The target is a bacterial plasmid stabilization protein: MMCTPRRSDCWVIEVRYHEAAEAELYEALGFLELRAKGLGRRLLREVRRTAARIAECPLLAPEIRPGVRKRGVHTFPYALVYAIEDDGVLILAVAHGSRRPDYWGGRLAAP

The starting binder is a nanobody, numbered sequentially along its chain: QVQLVESGGGLVQAGGSLRLSCAASERTFNINAMGWFRQAPGKEREFVAAIMWTDGITDYADSVKGRFTISRDNNKNTISLQMNSLKPEDTAVYYCAAIERVTAYDPGPVSIHWGQGTQVTVSS

This is the structural model for those sequences.
């Protein structure tokens, strides 16, 4: 429904990270920075860009599970797994492509 | 402060194998990743292999892919590098490296901790 940009009636969609997803992001940044200087900063930029695109059009990506969607991070083998909440988007995982599908399942918020 | 201690270096004939180990002597902070670098005389230090501490995801330089295997021992503070099918061009001082967990909102400043190095010499 709402892949609509912030026109006159759009509201700001807040993006927040589950604490495990945030930990995954920090670990990935360090891993890439060890691989090459500056590569962690590039990953962070691409993650932020992906999160912003999710906030703009949270329904664009297809569901991988009821209420849960996934968008790939450009250039890097990571994806943002997210759920749409009443007042924003919750990033459930910063998932490396080699991880098992649905490993983040225990992170779904309690009602 | 973390101190990294490498072991397992030595002299080996081409085609042989060698296993390096690296132990972190302190547990006063979170390590995000550990890895191996090497430096041949007159050359810059180069990346060899790295492993993510929590997930065990690995990455390798193209020149060693398929021949070297980095692993994390059950002892959580130790990594190893299994080096198979060694070539004379693998001759170098091998350094263990660890990167400290980024805890700031901006990950710009990171600290890489280096070991003293261990010599690997591959003779033809």
């Amino acid at each position: 429904m709402m892949c609509t940009p912030r026109r006159s009636d759009c509201w700001v969609i807040e993006v927040r990270y589950h604490e495990a997803a945030e930990a995954e992001l920090y670990e990935a940044l360090g891993f890439l920075e060890l691989r090459a200087k500056g590569l962690g900063r590039r990953l962070l930029r691409e993650v932020r860009r992906t999160a912003a695109r999710i906030a703009e059009c949270p329904l664009l990506a297809p569901e991988i599970r009821p209420g849960v969607r996934k968008r790939g991070v450009h250039t890097f083998p990571y994806a943002l797994v997210y759920a749409i909440e009443d007042d924003g988007v919750l990033i459930l995982a910063v998932a490396h492509g080699s991880r098992r599908p649905d490993y983040w399942g225990g992170r779904l918020a309690a009602p | 402060q973390v101190q990294l201690v490498e072991s397992g270096g030595g002299l080996v004939q081409a085609g042989g194998s060698l296993r390096l180990s690296c132990a972190a002597s302190e547990r006063t902070f979170n390590i995000n990743a550990m890895g191996w670098f090497r430096q041949a005389p007159g050359k810059e230090r180069e990346f060899v292999a790295a492993i993510m501490w929590t997930d065990g995801i690995t990455d390798y330089a193209d020149s060693v892919k398929g021949r070297f295997t980095i692993s994390r021992d059950n002892n959580k503070n130790t990594i190893s590098l299994q080096m198979n099918s060694l070539k004379p061009e693998d001759t170098a001082v091998y350094y263990c490296a660890a990167i400290e967990r980024v805890t700031a909102y901006d990950p710009g400043p990171v600290s890489i901790h280096w070991g003293q190095g261990t010599q690997v010499t591959v003779s033809s």

Every structure and outcome here is a computed prediction, and none rests on a binding measurement.

Should the binder carry tyrosine in place of Asn32 in CDR1 and leucine in place of Asp106 in CDR3, its predicted affinity will fall. Asn32 hydrogen-bonds to the backbone of the target's Tyr26, whereas tyrosine only leans against Tyr26 and Glu27. Leu106 trades a glancing contact with the target's Arg41 for one with Tyr26. The lost bond may matter, but the edits cannot be judged separately.

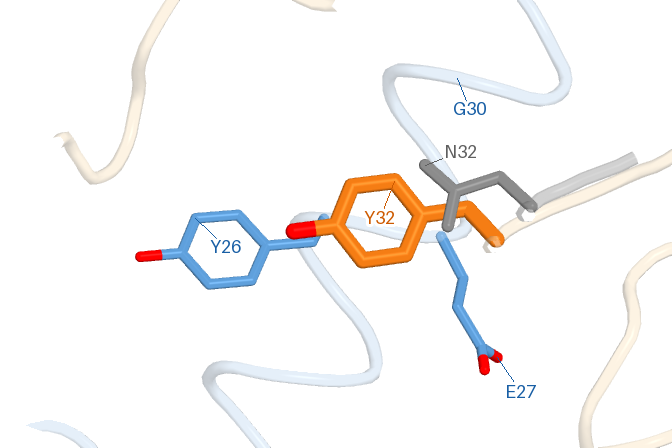
Tyrosine in place of Asn32 beside Tyr26, Glu27 and Gly30, with the old side chain gray, the new one orange and target residues blue. Throughout, dashed lines are the polar contacts of just the one model drawn; some don't hold up in repeat predictions, and the text doesn't count them.

Glutamate in place of Gly35 in CDR1, with serine in place of Asp55 in CDR2, makes predicted binding much weaker. The mutant cannot be placed reliably on the target. In the current lead, Gly35 grazes the target's Leu34, and Asp55 forms a salt bridge with its Arg99 while sitting near the like-charged Glu27. A charged side chain may fit poorly beside that leucine, though neither edit is isolated.

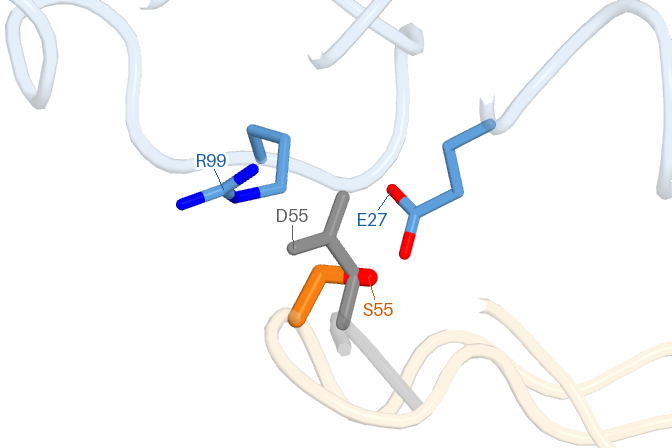
Serine in place of Asp55, with the target's Glu27 and Arg99.

Honestly, the mutant with lysine in place of Arg101 in CDR3 looks like an improvement in the predictions. Arginine brushes the target's Ala23, and lysine brushes Glu27 instead. Meanwhile, the binder's Asn32 now hydrogen-bonds to the backbone of Glu27 and meets the target's Gly30. Lysine keeps the positive charge on a slimmer tip, so the benefit may come from letting CDR1 settle against the helix. This mutant becomes the current lead.

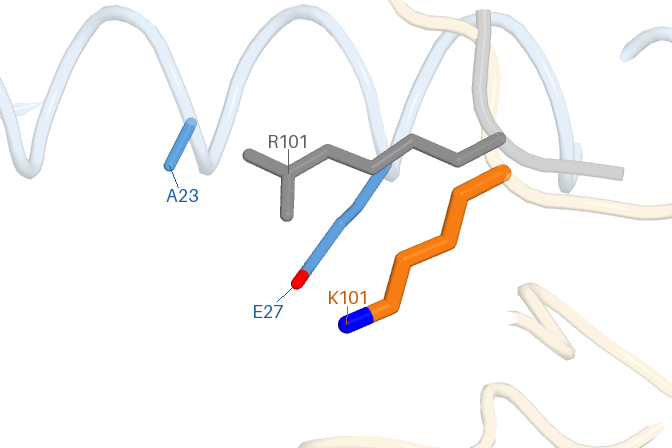
Lysine in place of Arg101, with the target's Ala23 and Glu27.

The binder bearing tyrosine in place of Met52 and leucine in place of Ile57, both in CDR2, is predicted to stick far worse than the current lead. No dependable binding arrangement emerges. Met52 lies against the target's Glu27 and Phe31, and Ile57 against Phe31 and His96. Flexible methionine may fit around Phe31 in a way a rigid ring cannot, but the leucine could also contribute.

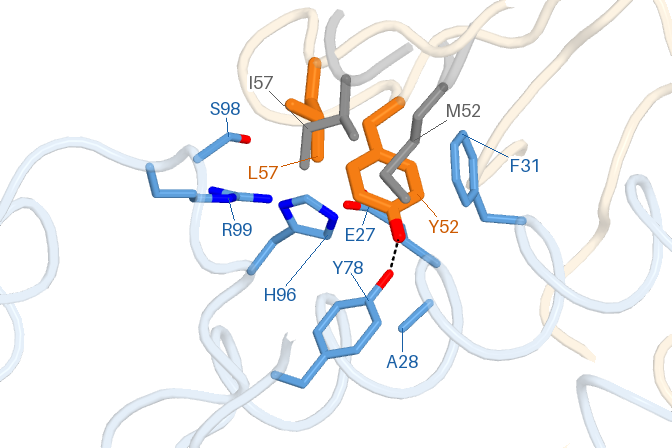
Tyrosine in place of Met52 and leucine in place of Ile57, near the target's Glu27, Phe31 and His96.

Should the binder carry leucine in place of Asn32 alone, its computed affinity will drop sharply. The model finds no convincing way to dock it. Asparagine nestles against the target's Glu27 and Gly30 and bonds to the Glu27 backbone. Leucine is similar in size but has no polar tip, which suggests that filling this space is not enough.

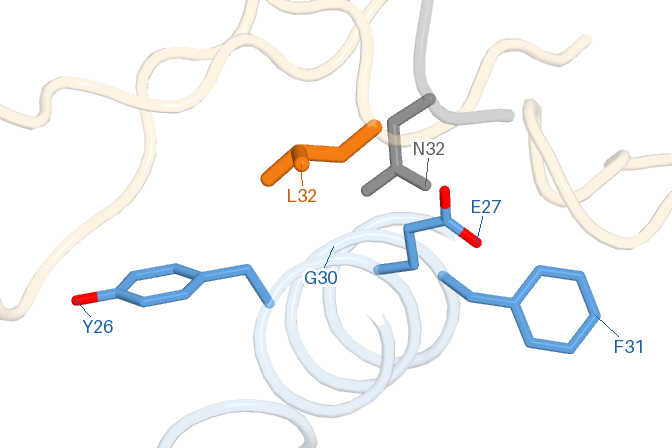
Leucine in place of Asn32, with the target's Tyr26, Glu27, Gly30 and Phe31.

Tyrosine in place of Ile99 in CDR3 makes modelled binding weaker. Both side chains cover the target's Gly30, Glu33 and Leu34, so the larger ring reaches nothing new. Elsewhere, the binder's Asn32 loses its backbone bond and its contact with Gly30, and its Val110 leaves Glu33. The extra bulk probably nudges neighboring residues off the helix.

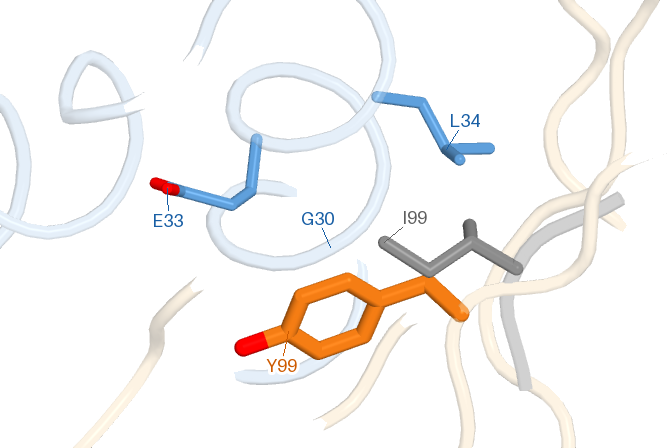
Tyrosine in place of Ile99, with the target's Gly30, Glu33 and Leu34.

The mutant with tryptophan in place of Gly35 and asparagine in place of Asp59 in CDR2 looks like a long step backward in the predictions. Its position on the target is unresolved. Asp59 rests against the target's Phe31 and forms a salt bridge with Arg35, which neutral asparagine cannot do. Tryptophan may also crowd the target's Leu34. Either edit, or both, could explain the loss.

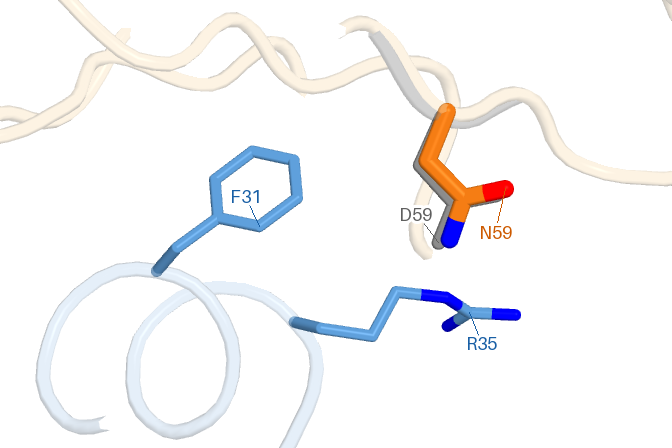
Asparagine in place of Asp59, laid onto the earlier design's pose, with the target's Phe31 and Arg35.

The binder bearing arginine in place of Ile57 is expected to stick worse than the current lead. Arginine keeps contact with the target's His96 and gains a hydrogen bond to Tyr78, but gives up Phe31 and brings a positive charge near the target's Arg99. That repulsion and the lost hydrophobic contact seem to outweigh both the new bond and the easing of a like-charge encounter between the binder's Asp55 and the target's Glu27.

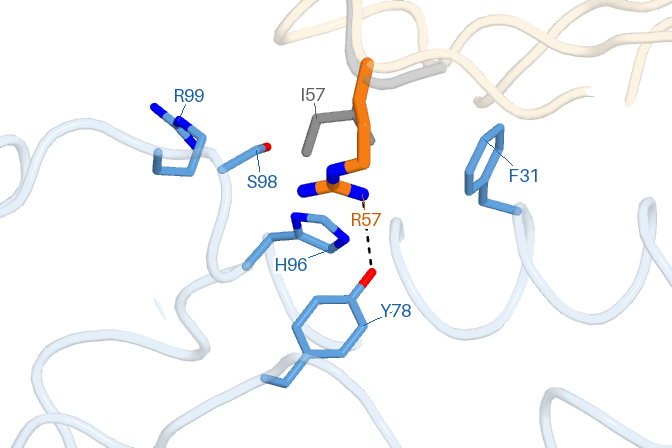
Arginine in place of Ile57, with the target's Phe31, Tyr78, His96 and Arg99.

Should the binder carry lysine in place of Asn32 and glutamate in place of Tyr105 in CDR3, its predicted affinity will fall steeply. Lysine touches the target's Tyr26 but loses the backbone bond. Glu105 turns a faint contact with the target's Arg48 into a salt bridge. The whole binder shifts, however: its Ala33 leaves Phe31, its Ile57 leaves His96, and its Asp106 bonds to Tyr26 while approaching the target's acidic Glu22. The new contacts apparently cannot repay the disruption.

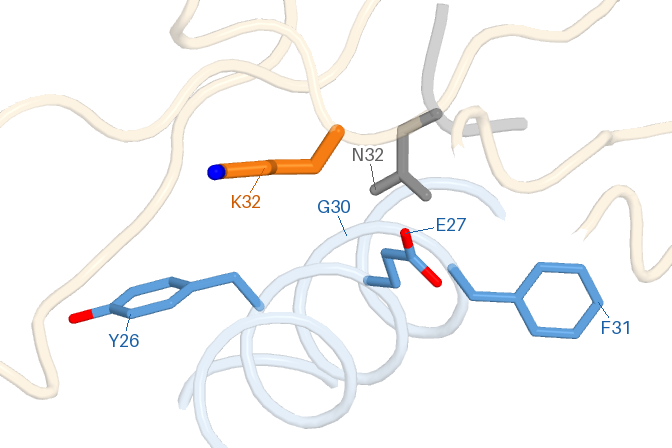
Lysine in place of Asn32, with the target's Tyr26, Glu27, Gly30 and Phe31.

Tryptophan in place of Ile57 makes computed binding weaker. Like isoleucine, it lies against the target's Phe31 and His96, and the binder's Pro107 even gains contact with the target's Arg41. The contacts do not explain the decline, although this and the arginine result suggest a preference for a compact side chain here.

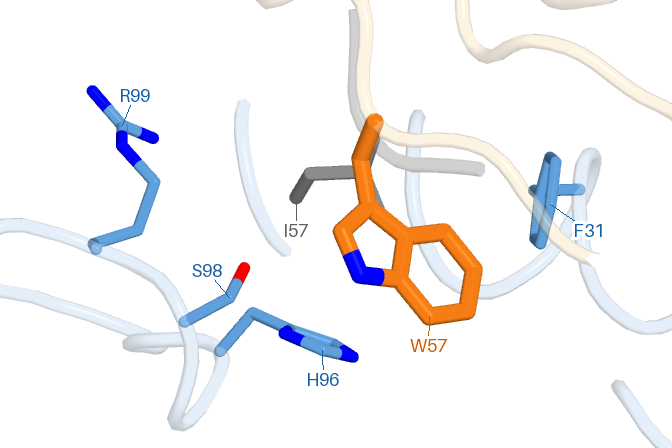
Tryptophan in place of Ile57, with the target's Phe31, His96, Ser98 and Arg99.

Honestly, the mutant with glutamate in place of Asn32 looks like a step backward in the model. Glutamate still hydrogen-bonds to the backbone of the target's Glu27, but loses Gly30 and puts an acid next to an acidic residue. A backbone bond alone is therefore insufficient, and asparagine's short length and neutrality probably matter too.

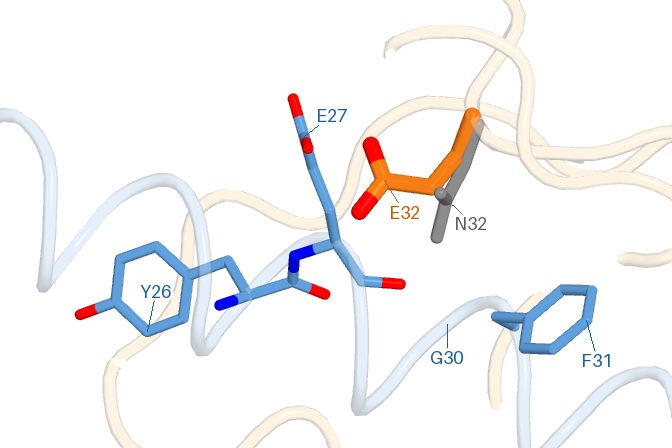
Glutamate in place of Asn32, with the target's Tyr26, Glu27, Gly30 and Phe31.

The binder bearing serine in place of Thr54 in CDR2 and asparagine in place of Ser111 in CDR3 is predicted to stick better than the current lead. Serine keeps the hydrogen bond to the target's Glu27 while shedding threonine's methyl group and its close packing there. Position 111 has no lasting target contact before or after. The contacts leave the gain unexplained, and both edits pass into the current lead.

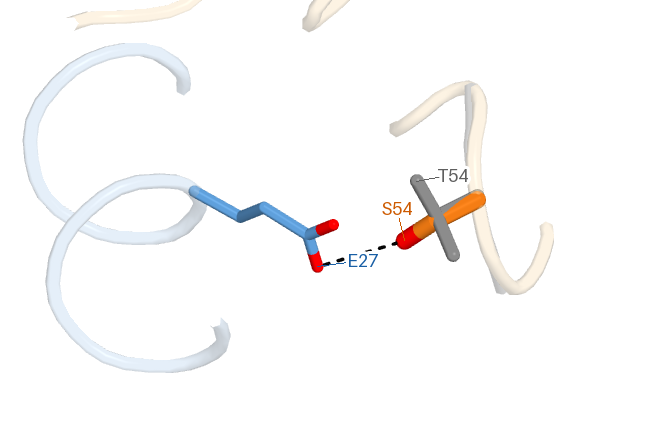
Serine in place of Thr54, with the target's Glu27.

Should the binder carry threonine in place of Asn32 and serine in place of Asp106, its expected affinity will fall a long way. Threonine still meets the target's Glu27 and Gly30 but makes no backbone bond, perhaps because its hydroxyl has too little reach. The binder's Lys101 also loses a salt bridge that it makes with Glu27 in the current lead. Position 106 holds no steady contact either way, so suspicion falls on the threonine, without proof.

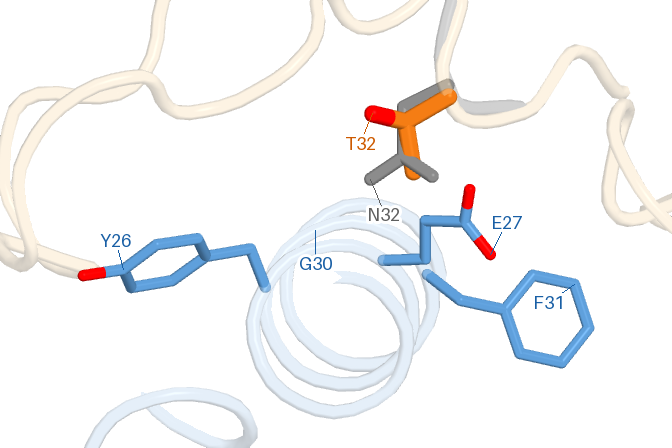
Threonine in place of Asn32, with the target's Tyr26, Glu27, Gly30 and Phe31.

Serine in place of Asp55, with isoleucine in place of Pro107 in CDR3, makes predicted binding stronger. Proline touches the target's Leu44, whereas isoleucine spreads across Leu29, Glu33, Gly40 and Arg41, and the binder's Val102 joins it on Leu29. Serine gives up the salt bridge to the target's Arg99 but removes the repulsion with Glu27. The binder's Asn32 moves its bond back to the Tyr26 backbone, while Lys101 loses its salt bridge and Tyr105 comes away from Tyr26.

Broader nonpolar coverage is a plausible cause, though neither edit is tested alone. Since Ser55 is tolerated here, Glu35 becomes the likelier culprit in their earlier pairing. Ser55 and Ile107 both join the current lead.

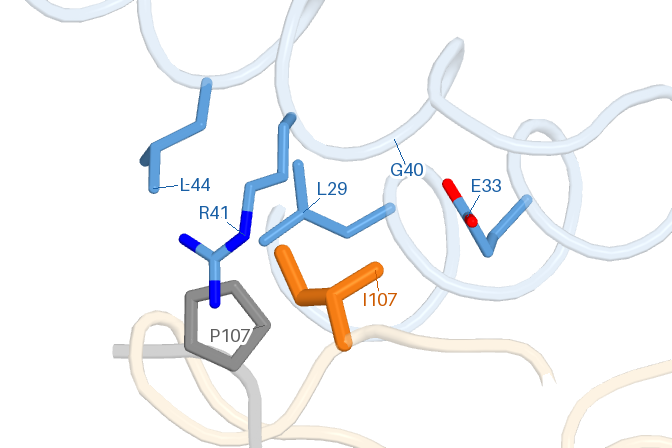
Isoleucine in place of Pro107, with the target's Leu29, Glu33, Gly40, Arg41 and Leu44.

The mutant with aspartate in place of Tyr105 and asparagine in place of Asp106 looks like a wash in the predictions. Tyr105 only skims the target's Arg48, and neither new residue engages the target steadily. The binder's Asn32 loses its backbone bond with no evident cost, another sign that this bond is only part of its value. The current lead stays.

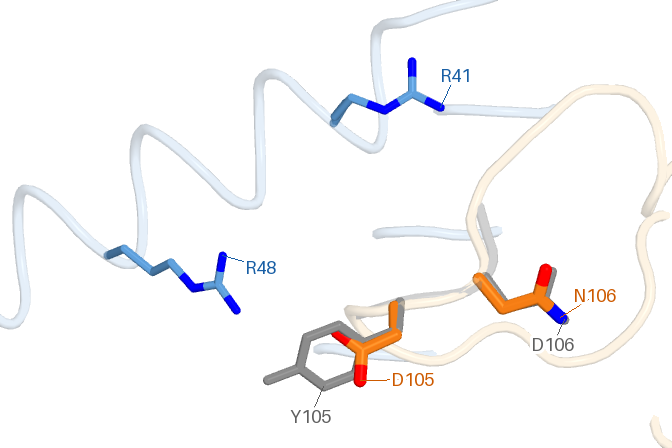
Aspartate in place of Tyr105 and asparagine in place of Asp106, with the target's Arg41 and Arg48.

The binder bearing leucine in place of Asn32 and isoleucine in place of Ala104 in CDR3 is predicted to stick much worse than the current lead. Alanine touches the target's Leu44. Isoleucine adds Tyr17, Glu22, Leu25 and Tyr26, and its backbone bonds to Arg48. Yet Leu32 sits against Tyr26 and Gly30 without a hydrogen bond, and the binder's Ser54, Val102 and Ile107 lose contacts with Glu27, Leu29 and Glu33, respectively. Leu32 is already damaging by itself, so the merit of Ile104 remains open.

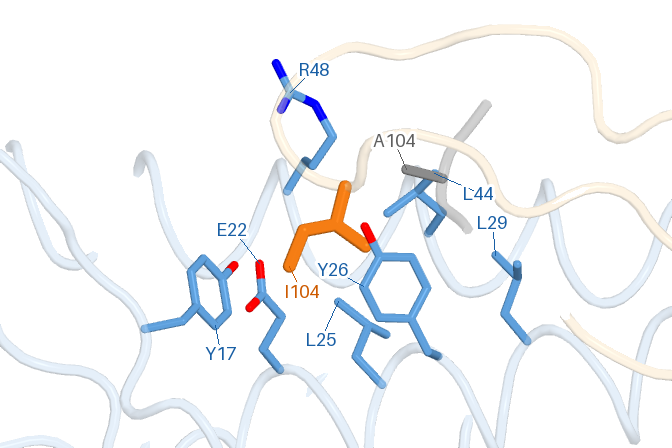
Isoleucine in place of Ala104, with the target's Tyr17, Glu22, Leu25, Tyr26, Leu44 and Arg48.

The best design overall carries Ser54, Ser55, Lys101, Ile107 and Asn111. It is predicted to bind far better than the starting nanobody, with a confidently modelled interface.

Its sequence is: QVQLVESGGGLVQAGGSLRLSCAASERTFNINAMGWFRQAPGKEREFVAAIMWSSGITDYADSVKGRFTISRDNNKNTISLQMNSLKPEDTAVYYCAAIEKVTAYDIGPVNIHWGQGTQVTVSS

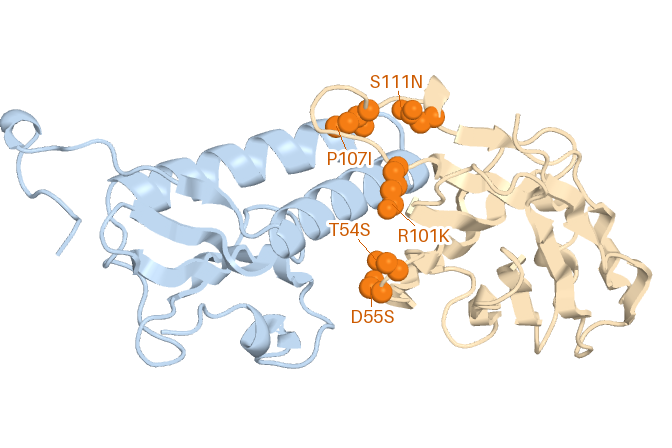
The final complex, with the target pale blue, the binder pale orange and side chains that differ from the start as orange spheres.

The predictions favor a binder that covers the target's helix from Tyr26 to Arg35 with closely fitting, mostly nonpolar side chains. The binder's Ala33 and Met52 meet Phe31, while Ile99, Ile112 and framework Phe37 surround Leu34. Val102 and Ile107 cover Leu29, with Ile107 reaching Gly40 and Arg41, and Ile57 lies against His96 and Arg99.

The favored polar residues on the binder are a short, neutral amide at 32, a small hydroxyl at 54 for the target's Glu27, and an acid at 59 for its Arg35, although that acid is never tested alone. Lysine is preferred to arginine at 101, the acid at 55 appears dispensable, and 105 and 106 show some tolerance.

The predictions argue against replacing Asn32, putting large aromatics at 57 or 99, or bringing positive charge near the target's Arg99. Paired edits also suggest caution about enlarging the binder's Gly35 or Met52. Added contacts count for little when they come with a looser fit along the helix.